The binder covers a patch of 7,8-dihydroneopterin aldolase from Pasteurellaceae where β-strands lie beside a helix. The strands offer exposed backbone and a mixture of hydrophobic and basic side chains, while the helix presents a largely polar, acidic face.

Target sequence: MTDKVFIHELTAFASIGAYEWEHTIKQRLVFNIEMAWDFSRTVADDDVQYCLNYAEVSQKILDFVENTPFKLVETVAYRVAELLQHEFGVKSLRIELHKPKAVAQSSSVGVIVER

The binder is a nanobody of 119 residues, whose three binding loops are CDR1, CDR2 and CDR3.

Starting sequence: QLQLVESGGGLVQPGGSLRLSCEASGFVSSIYKIGWYRQAPGKQRELVAFIYSWGIRNYADSVKGRFTISRDNAKNTVYLQMNSLRPEDTAIYYCAAYVIYDDVARLYWGKGTPVTVSS

The two are predicted to dock like this:
């Protein structure tokens, strides 16, 4: 199955970083997420009950990321992937997580997690 | 400047209720989310509840079903209704607001209001 639901540029403000001062502010993290989903049940009867609820997914990610302190962006991406798999039943996914302006010479740096 | 003023704390018996208020003034339209944290003696400050500017609410597991956060936009006031209070709810309760500046959010704190649940 190659069909996917995506969420583009989901923005959270997180307590993140290895240095103590980084936890005195909340930093912007930007997520691009693709989630494999079987559309065949949804489209058979135009039935919303078989949809992946991307609004609920987005809010759950936001709540988790903004309420948990992290040191590493790798950890954030890994834990969000686990959340999607366990709470929403997403079996295959790709998360691209950006930390904007973390390196002055680039617009963003980040990580990609695939499952 | 954003200012946060709490009220409504006090001493209450277990099973009782209190309603905390947090009045915000200054750049209140810039608030991303606002709510309540608490700090018990010897413990880290922990999230209790907050409300996003778009209306969605979030609660700590320890208070779900007992506490309710609400907002009165006309008064720029956020309330925390605390029911079925337990001794472990004893803490200083702080109003806190997140305000976005570019790629960061800054956290503003009130002075805190003490709540004591005495058995």
């Amino acid at each position: 199955m190659t069909d996917k639901v995506f969420i583009h540029e989901l923005t959270a403000f997180a307590s993140i970083g290895a240095y103590e001062w980084e936890h005195t502010i909340k930093q912007r993290l930007v997520f691009n997420i693709e989630m494999a989903w079987d559309f065949s049940r949804t489209v058979a009867d135009d039935d919303v009950q078989y949809c992946l609820n991307y609004a609920e997914v987005s809010q759950k990610i936001l709540d988790f990321v903004e309420n948990t302190p992290f040191k590493l962006v790798e950890t954030v991406a890994y834990r969000v992937a686990e959340l999607l798999q366990h709470e929403f039943g997403v079996k295959s996914l790709r998360i691209e997580l950006h930390k904007p302006k973390a390196v002055a010479q680039s617009s963003s740096v980040g990580v990609i997690v695939e499952r | 400047q954003l200012q946060l003023v709490e009220s409504g704390g006090g001493l209450v018996q277990p099973g009782g209720s209190l309603r905390l208020s947090c009045e915000a003034s200054g750049f209140v339209s810039s608030i991303y989310k606002i709510g309540w944290y608490r700090q018990a003696p010897g413990k880290q400050r922990e999230l209790v509840a907050f409300i996003y500017s778009w209306g969605i609410r979030n609660y700590a597991d320890s208070v779900k079903g007992r506490f309710t956060i609400s907002r009165d936009n006309a008064k720029n006031t956020v309330y925390l209704q605390m029911n079925s209070l337990r001794p472990e709810d004893t803490a200083i309760y702080y109003c806190a607001a997140y305000v976005i500046y570019d790629d960061v959010a800054r956290l503003y704190w009130g002075k805190g209001t003490p709540v004591t649940v005495s058995s």

Residues are numbered sequentially along each chain, without an antibody numbering scheme. All structures are computer models, and the effects on binding are predicted from them, not measured. Each candidate is made from, and compared with, the best design so far, called the parent sequence.

The first candidate changes Lys33 to Arg in CDR1, where the lysine forms a salt bridge with target Glu66. Here the replacement keeps predicted binding steady, and it is not carried forward. Arg33 preserves the bridge and adds a hydrogen bond to target Asn67. Elsewhere, binder Leu107 gains a backbone hydrogen bond with target Thr24, while binder Asn58 stops packing against target Asp63, so gains and losses may offset each other.

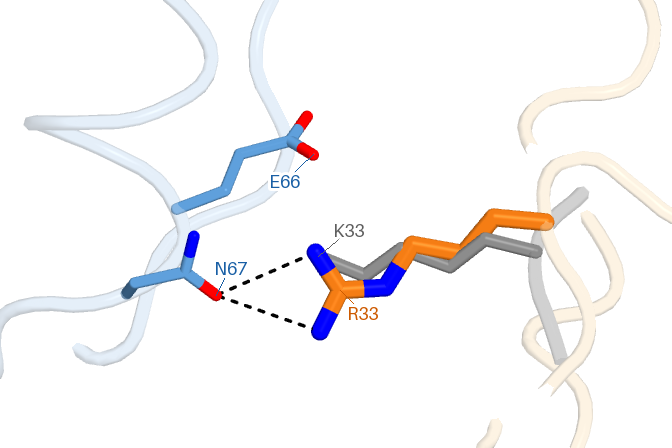
Lys33 to Arg beside target Glu66 and Asn67, with the old side chain in gray, the new one in orange and target residues in blue. Dashes in these pictures mark polar contacts in a single prediction; a bond that most other predictions lack is treated as absent in the text.

In CDR3, Val104 to Ile enlarges a side chain that rests against target Ile25. For this variant, the modelled interface binds about as well as before, and the parent sequence stands. Isoleucine meets the same target residue, and its extra carbon appears to add little.

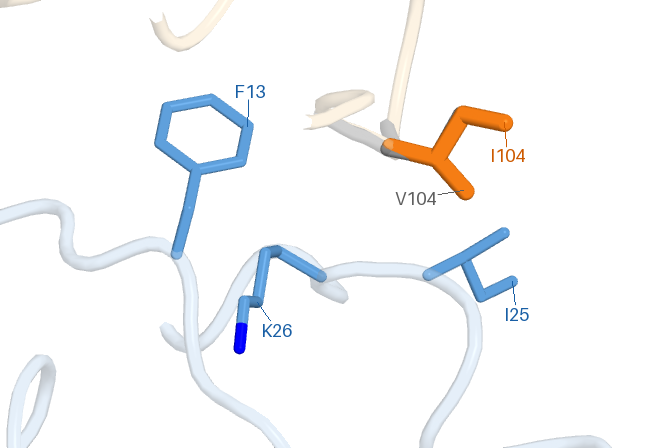
Val104 to Ile, with target Phe13, Ile25 and Lys26.

Ile100 to Ala shortens a CDR3 side chain that lies against the ring of target Phe13. Following this replacement, predicted binding is reduced, so Ile100 stays. The binder can no longer be placed reliably on the target. A methyl group is probably too small to supply the hydrophobic contact that isoleucine makes with the ring.

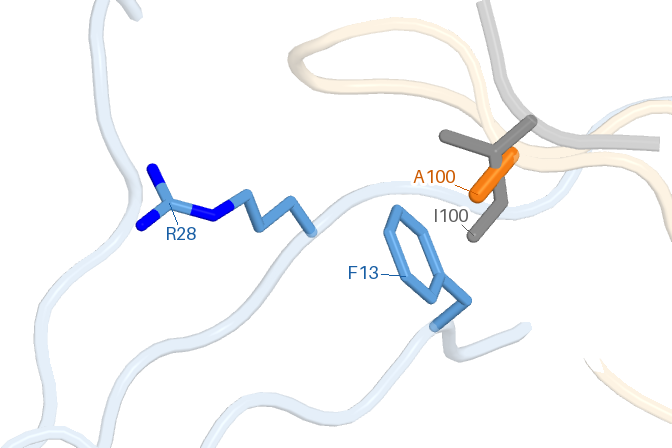
Ile100 to Ala, with target Phe13 and Arg28.

The next candidate combines Val28 to Ile in CDR1 with Asp103 to Asn in CDR3. Binder Val28 has no persistent target contact, whereas Asp103 packs and forms salt bridges with target Arg28 and Lys101, and pairs its backbone with that of Arg28. The double mutant is predicted to be affinity-neutral and is set aside. Ile28 likewise finds no lasting partner. Asn103 loses the salt bridges but still packs against target Arg28, keeps the backbone pairing and adds a hydrogen bond, which suggests that the charge is dispensable.

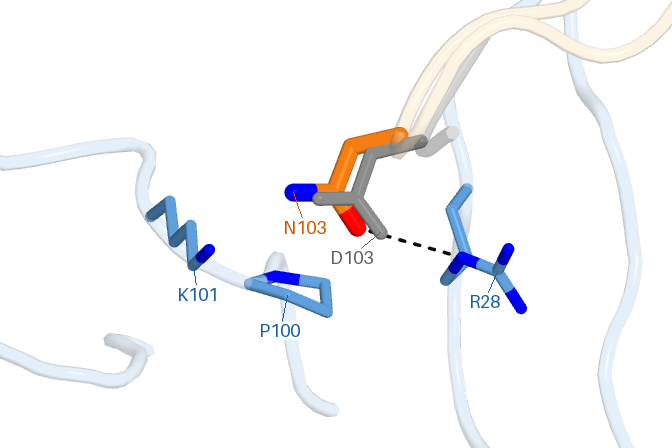
Asp103 to Asn, with target Arg28, Pro100 and Lys101.

Phe50 to Asn and Ile56 to Gln come together in CDR2, where Phe50 grazes target Asn67 and Ile56 leans on target Gln59. Should both be adopted, the target is expected to be held about equally tightly, so the parent sequence is retained. Gln56 still lies against Gln59, Asn50 makes no consistent contact, and binder Trp54 loses its packing with target Leu62. Polar side chains seem tolerable at both positions, at least in combination.

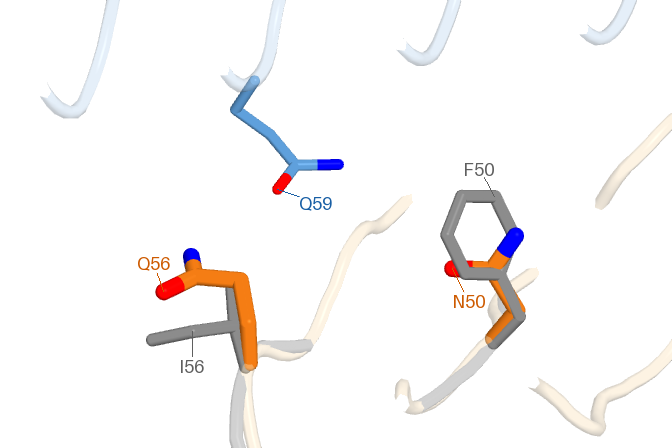
Ile56 to Gln and Phe50 to Asn, with target Gln59 and the old binder laid onto the new pose.

Ala105 to Val alters a CDR3 residue that nestles against target Phe13 and Lys26 and shares a backbone hydrogen bond with Lys26. The sequence containing Val105 is predicted to bind far more loosely and is discarded. No dependable binding arrangement emerges. With the backbones so close, a branched side chain probably lacks room and may push them apart.

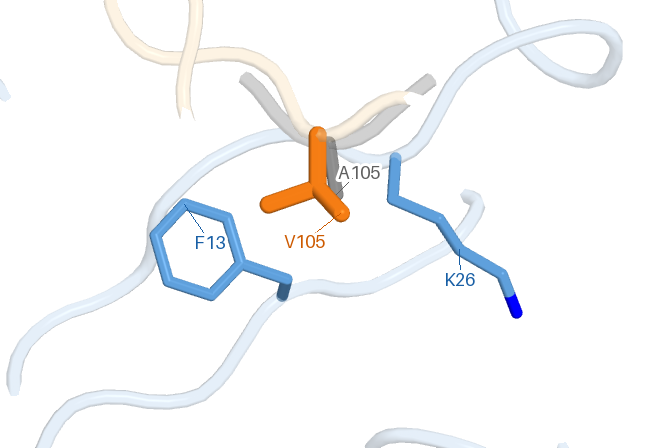
Ala105 to Val, with target Phe13 and Lys26.

Another candidate joins Tyr52 to Met in CDR2 with Val104 to Lys in CDR3. The tyrosine hydrogen-bonds to target Asp63 and Glu66, and the valine touches target Ile25. Here the pair lowers predicted binding sharply and is dropped. The binder's position becomes uncertain. Methionine lacks the tyrosine hydroxyl, and lysine brings a charge to a hydrophobic contact, so either or both could be responsible.

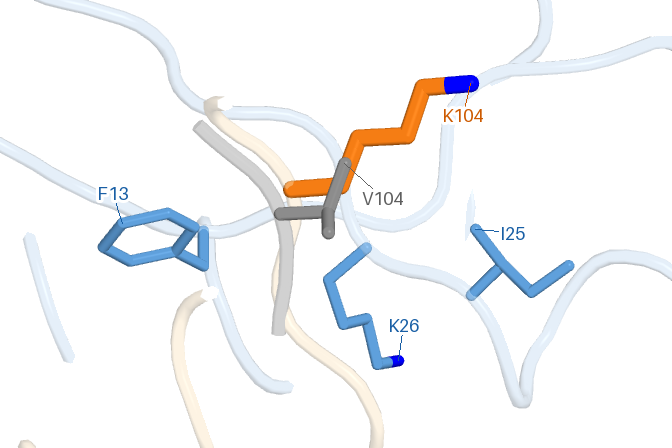
Val104 to Lys, with target Phe13, Ile25 and Lys26.

Tyr32 to Glu replaces a CDR1 residue that packs against target Phe13 and Glu66 and hydrogen-bonds to the latter. For the Glu32 variant, computed binding is much worse, and the tyrosine stays. The models do not settle on a complex. A likely explanation is that glutamate gives up the packing on Phe13 while placing a negative charge beside that of Glu66.

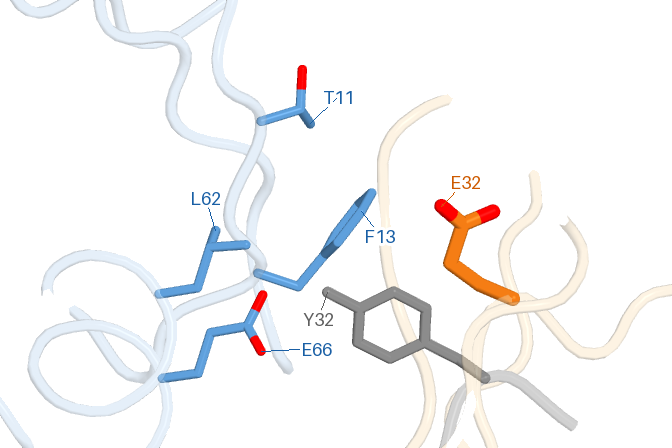
Tyr32 to Glu, with target Thr11, Phe13, Leu62 and Glu66.

Asp102 to Glu lengthens a CDR3 residue whose backbone hydrogen-bonds to target Arg28. Following this replacement, predicted binding is essentially unaltered, and the parent sequence is kept. Glu102 retains that bond and reaches target Lys101 to form a salt bridge, while binder Asn58 loses its packing against target Asp63. The new bridge may be worth little because water competes for surface charges.

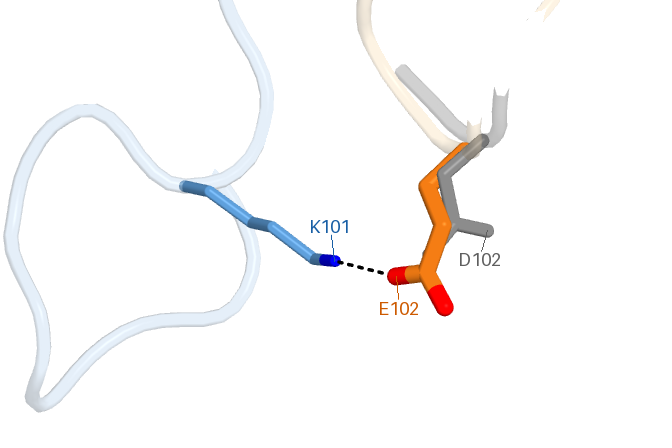
Asp102 to Glu, with target Lys101.

Asp103 to Glu makes the same extension at the neighbouring binder residue, which bridges to target Arg28 and Lys101. This mutant is classed as affinity-neutral in the predictions and is not taken up. The salt bridges and backbone pairing survive, although packing against Arg28 is lost, as is that of binder Asn58 against target Asp63. Since Asp, Asn and Glu all serve here, the backbone bond may matter more than the side chain.

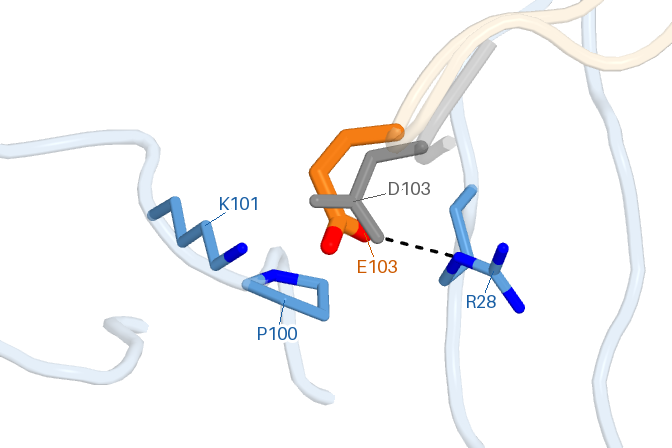
Asp103 to Glu, with target Arg28, Pro100 and Lys101.

Tyr32 to Val puts a small hydrophobic residue where the binder's tyrosine meets target Phe13 and Glu66. Should it be adopted, the target is expected to be held far more weakly, so it is rejected. The modelled complex is too uncertain to assign contacts. Valine carries no charge to repel Glu66, which suggests that this position also needs reach and a hydrogen-bond donor.

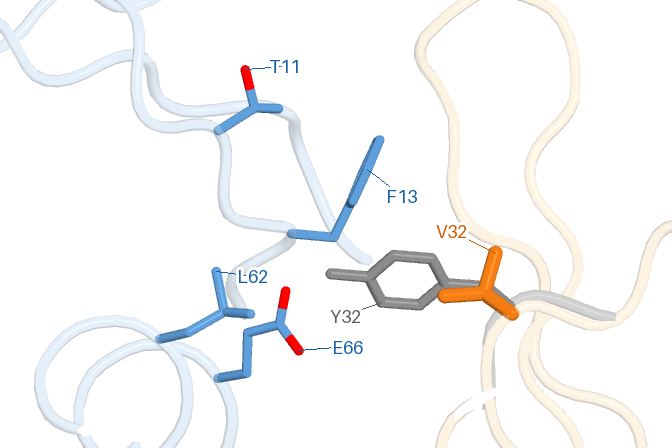
Tyr32 to Val laid onto the earlier design's pose, with target Thr11, Phe13, Leu62 and Glu66.

Phe50 to Leu in CDR2 is next paired with Arg106 to Gly in CDR3. The original residues only brush target Asn67 and Ile25, respectively. The sequence containing both replacements is computed to bind much more loosely, and neither is kept. It has no well-defined placement, and such slight contacts do not explain so large a loss. Glycine might loosen the CDR3 backbone, but its effect is not separated from that of Leu50.

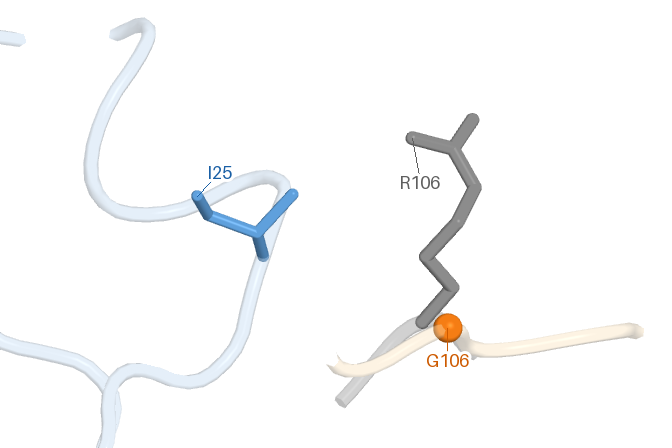
Arg106 to Gly laid onto the earlier design's pose, with target Ile25.

Tyr52 to Asn changes, on its own, the CDR2 residue that hydrogen-bonds to target Asp63 and Glu66. Following this replacement, predicted binding is greatly reduced, and Tyr52 remains. The binder finds no convincing fit. Asparagine can donate hydrogen bonds, but it is probably too short to reach the acidic groups on the helix or to fill the space left by the ring.

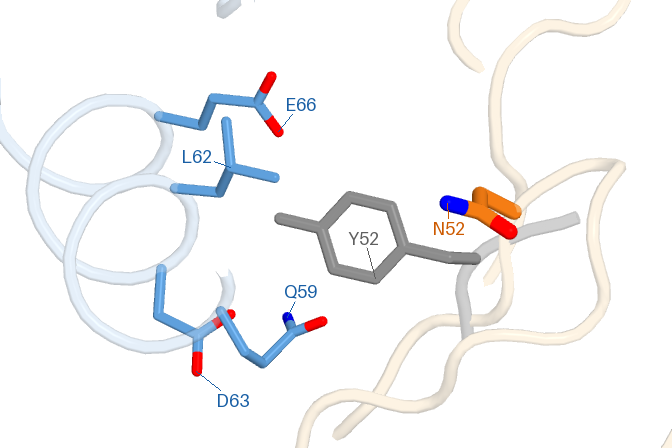
Tyr52 to Asn, with target Gln59, Leu62, Asp63 and Glu66.

Val104 to Tyr places an aromatic ring at the CDR3 position that contacts target Ile25. The mutant is predicted to be affinity-enhancing and becomes the parent sequence. Tyr104 still rests on Ile25, and binder Leu107 now pairs its backbone with target Thr24 and packs against Thr24 and Lys26. Packing is lost between binder Asp103 and target Arg28, and between binder Ala105 and target Lys26. The benefit may come from a shift in the loop that extends its pairing with the target.

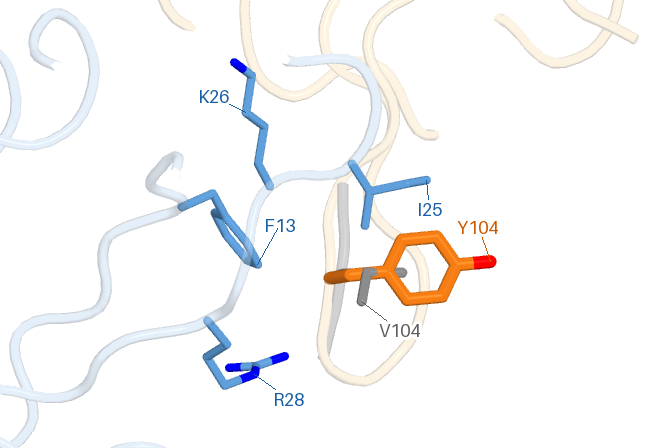
Val104 to Tyr, with target Phe13, Ile25, Lys26 and Arg28.

On this background, Tyr32 to Arg and Lys33 to Arg are made together in CDR1. Tyr32 contacts target Phe13 and Glu66, and Lys33 forms a salt bridge with Glu66. Here the pair raises predicted binding, and both replacements join Tyr104 in the parent sequence. Arg32 keeps the packing on Phe13, forms a salt bridge with Glu66 and hydrogen-bonds to the backbone of target Thr11. Arg33 engages target Glu66 and Asn67, while binder Asn58 ceases to pack against target Asp63. Arginine plausibly suits position 32 because it is long, donates hydrogen bonds and complements the nearby acid. The neutral result for Arg33 alone also points to Arg32, although that test uses an earlier parent sequence and the two may cooperate.

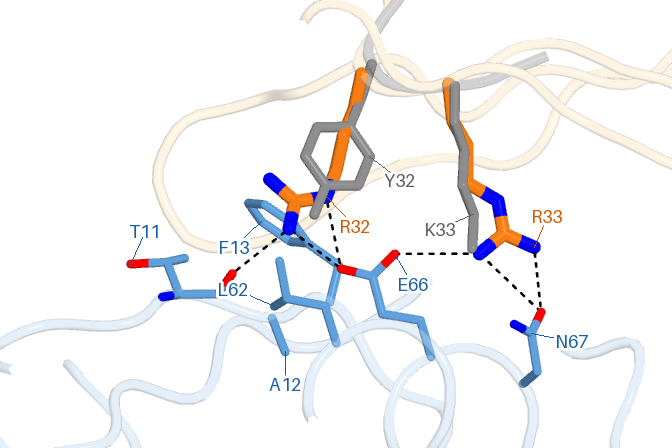
Tyr32 to Arg and Lys33 to Arg, with target Thr11, Phe13, Glu66 and Asn67 among the residues drawn.

Tyr98 to Thr exchanges a CDR3 ring that lies against target Lys26 for a small polar side chain. For the Thr98 variant, the interface is predicted to bind better, and the replacement is carried forward. Threonine scarcely reaches Lys26, so the contacts do not account for the gain. One possibility is that the smaller residue lets the loop settle more easily.

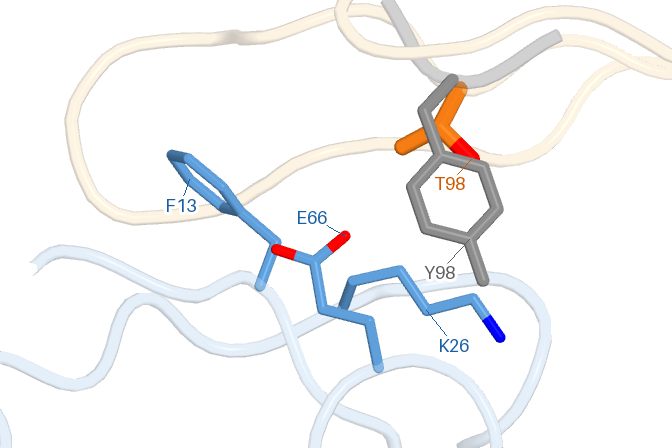
Tyr98 to Thr, with target Phe13, Lys26 and Glu66.

Trp54 to Phe is combined with Ile56 to Gln in CDR2. Trp54 hydrogen-bonds to target Gln59 and packs against target Leu62, while Ile56 rests on Gln59. Should both be adopted, the target is expected to be held more weakly, so the parent sequence stands. Phe54 lacks the hydrogen bond and only skims Leu62, whereas Gln56 both packs and hydrogen-bonds with Gln59. Binder Asn58 gains a hydrogen bond to target Asp63, and binder Phe50 loses its packing with target Asn67. Loss of the indole is a plausible cause, since Gln56 also appears in a neutral candidate, but neither replacement is tested alone.

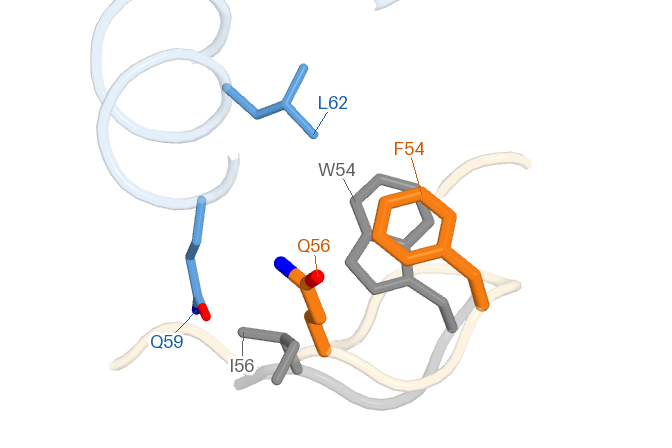
Trp54 to Phe and Ile56 to Gln, with target Gln59 and Leu62.

The best design in the series carries Tyr32 to Arg, Lys33 to Arg, Tyr98 to Thr and Val104 to Tyr. It ranks far above the starting sequence in predicted binding, and its interface is modelled with moderate confidence.

Final sequence: QLQLVESGGGLVQPGGSLRLSCEASGFVSSIRRIGWYRQAPGKQRELVAFIYSWGIRNYADSVKGRFTISRDNAKNTVYLQMNSLRPEDTAIYYCAATVIYDDYARLYWGKGTPVTVSS

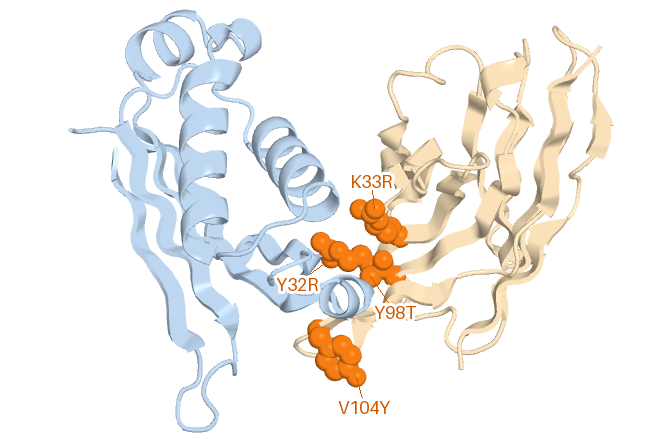
The whole final complex, with the target in pale blue, the binder in pale orange and side chains that differ from the start as orange spheres.

Against this target, the predictions favor a CDR3 whose backbone at positions 103, 105 and 107 pairs with target Arg28, Lys26 and Thr24, respectively. Within that loop they favor a substantial hydrophobic residue at 100 against target Phe13, tyrosine at 104 against target Ile25, alanine at 105, and threonine over tyrosine at 98. Conservative replacements at 102 and 103 make little difference. Facing the target's helix, they favor long hydrogen-bond donors: arginines at 32 and 33 for Glu66, tyrosine at 52 for Asp63 and, less certainly, tryptophan at 54 for Gln59 and Leu62. They disfavor an acidic or short side chain at binder position 32, shortening at 52 or 100, added bulk at 105, and the combination of Leu50 with Gly106.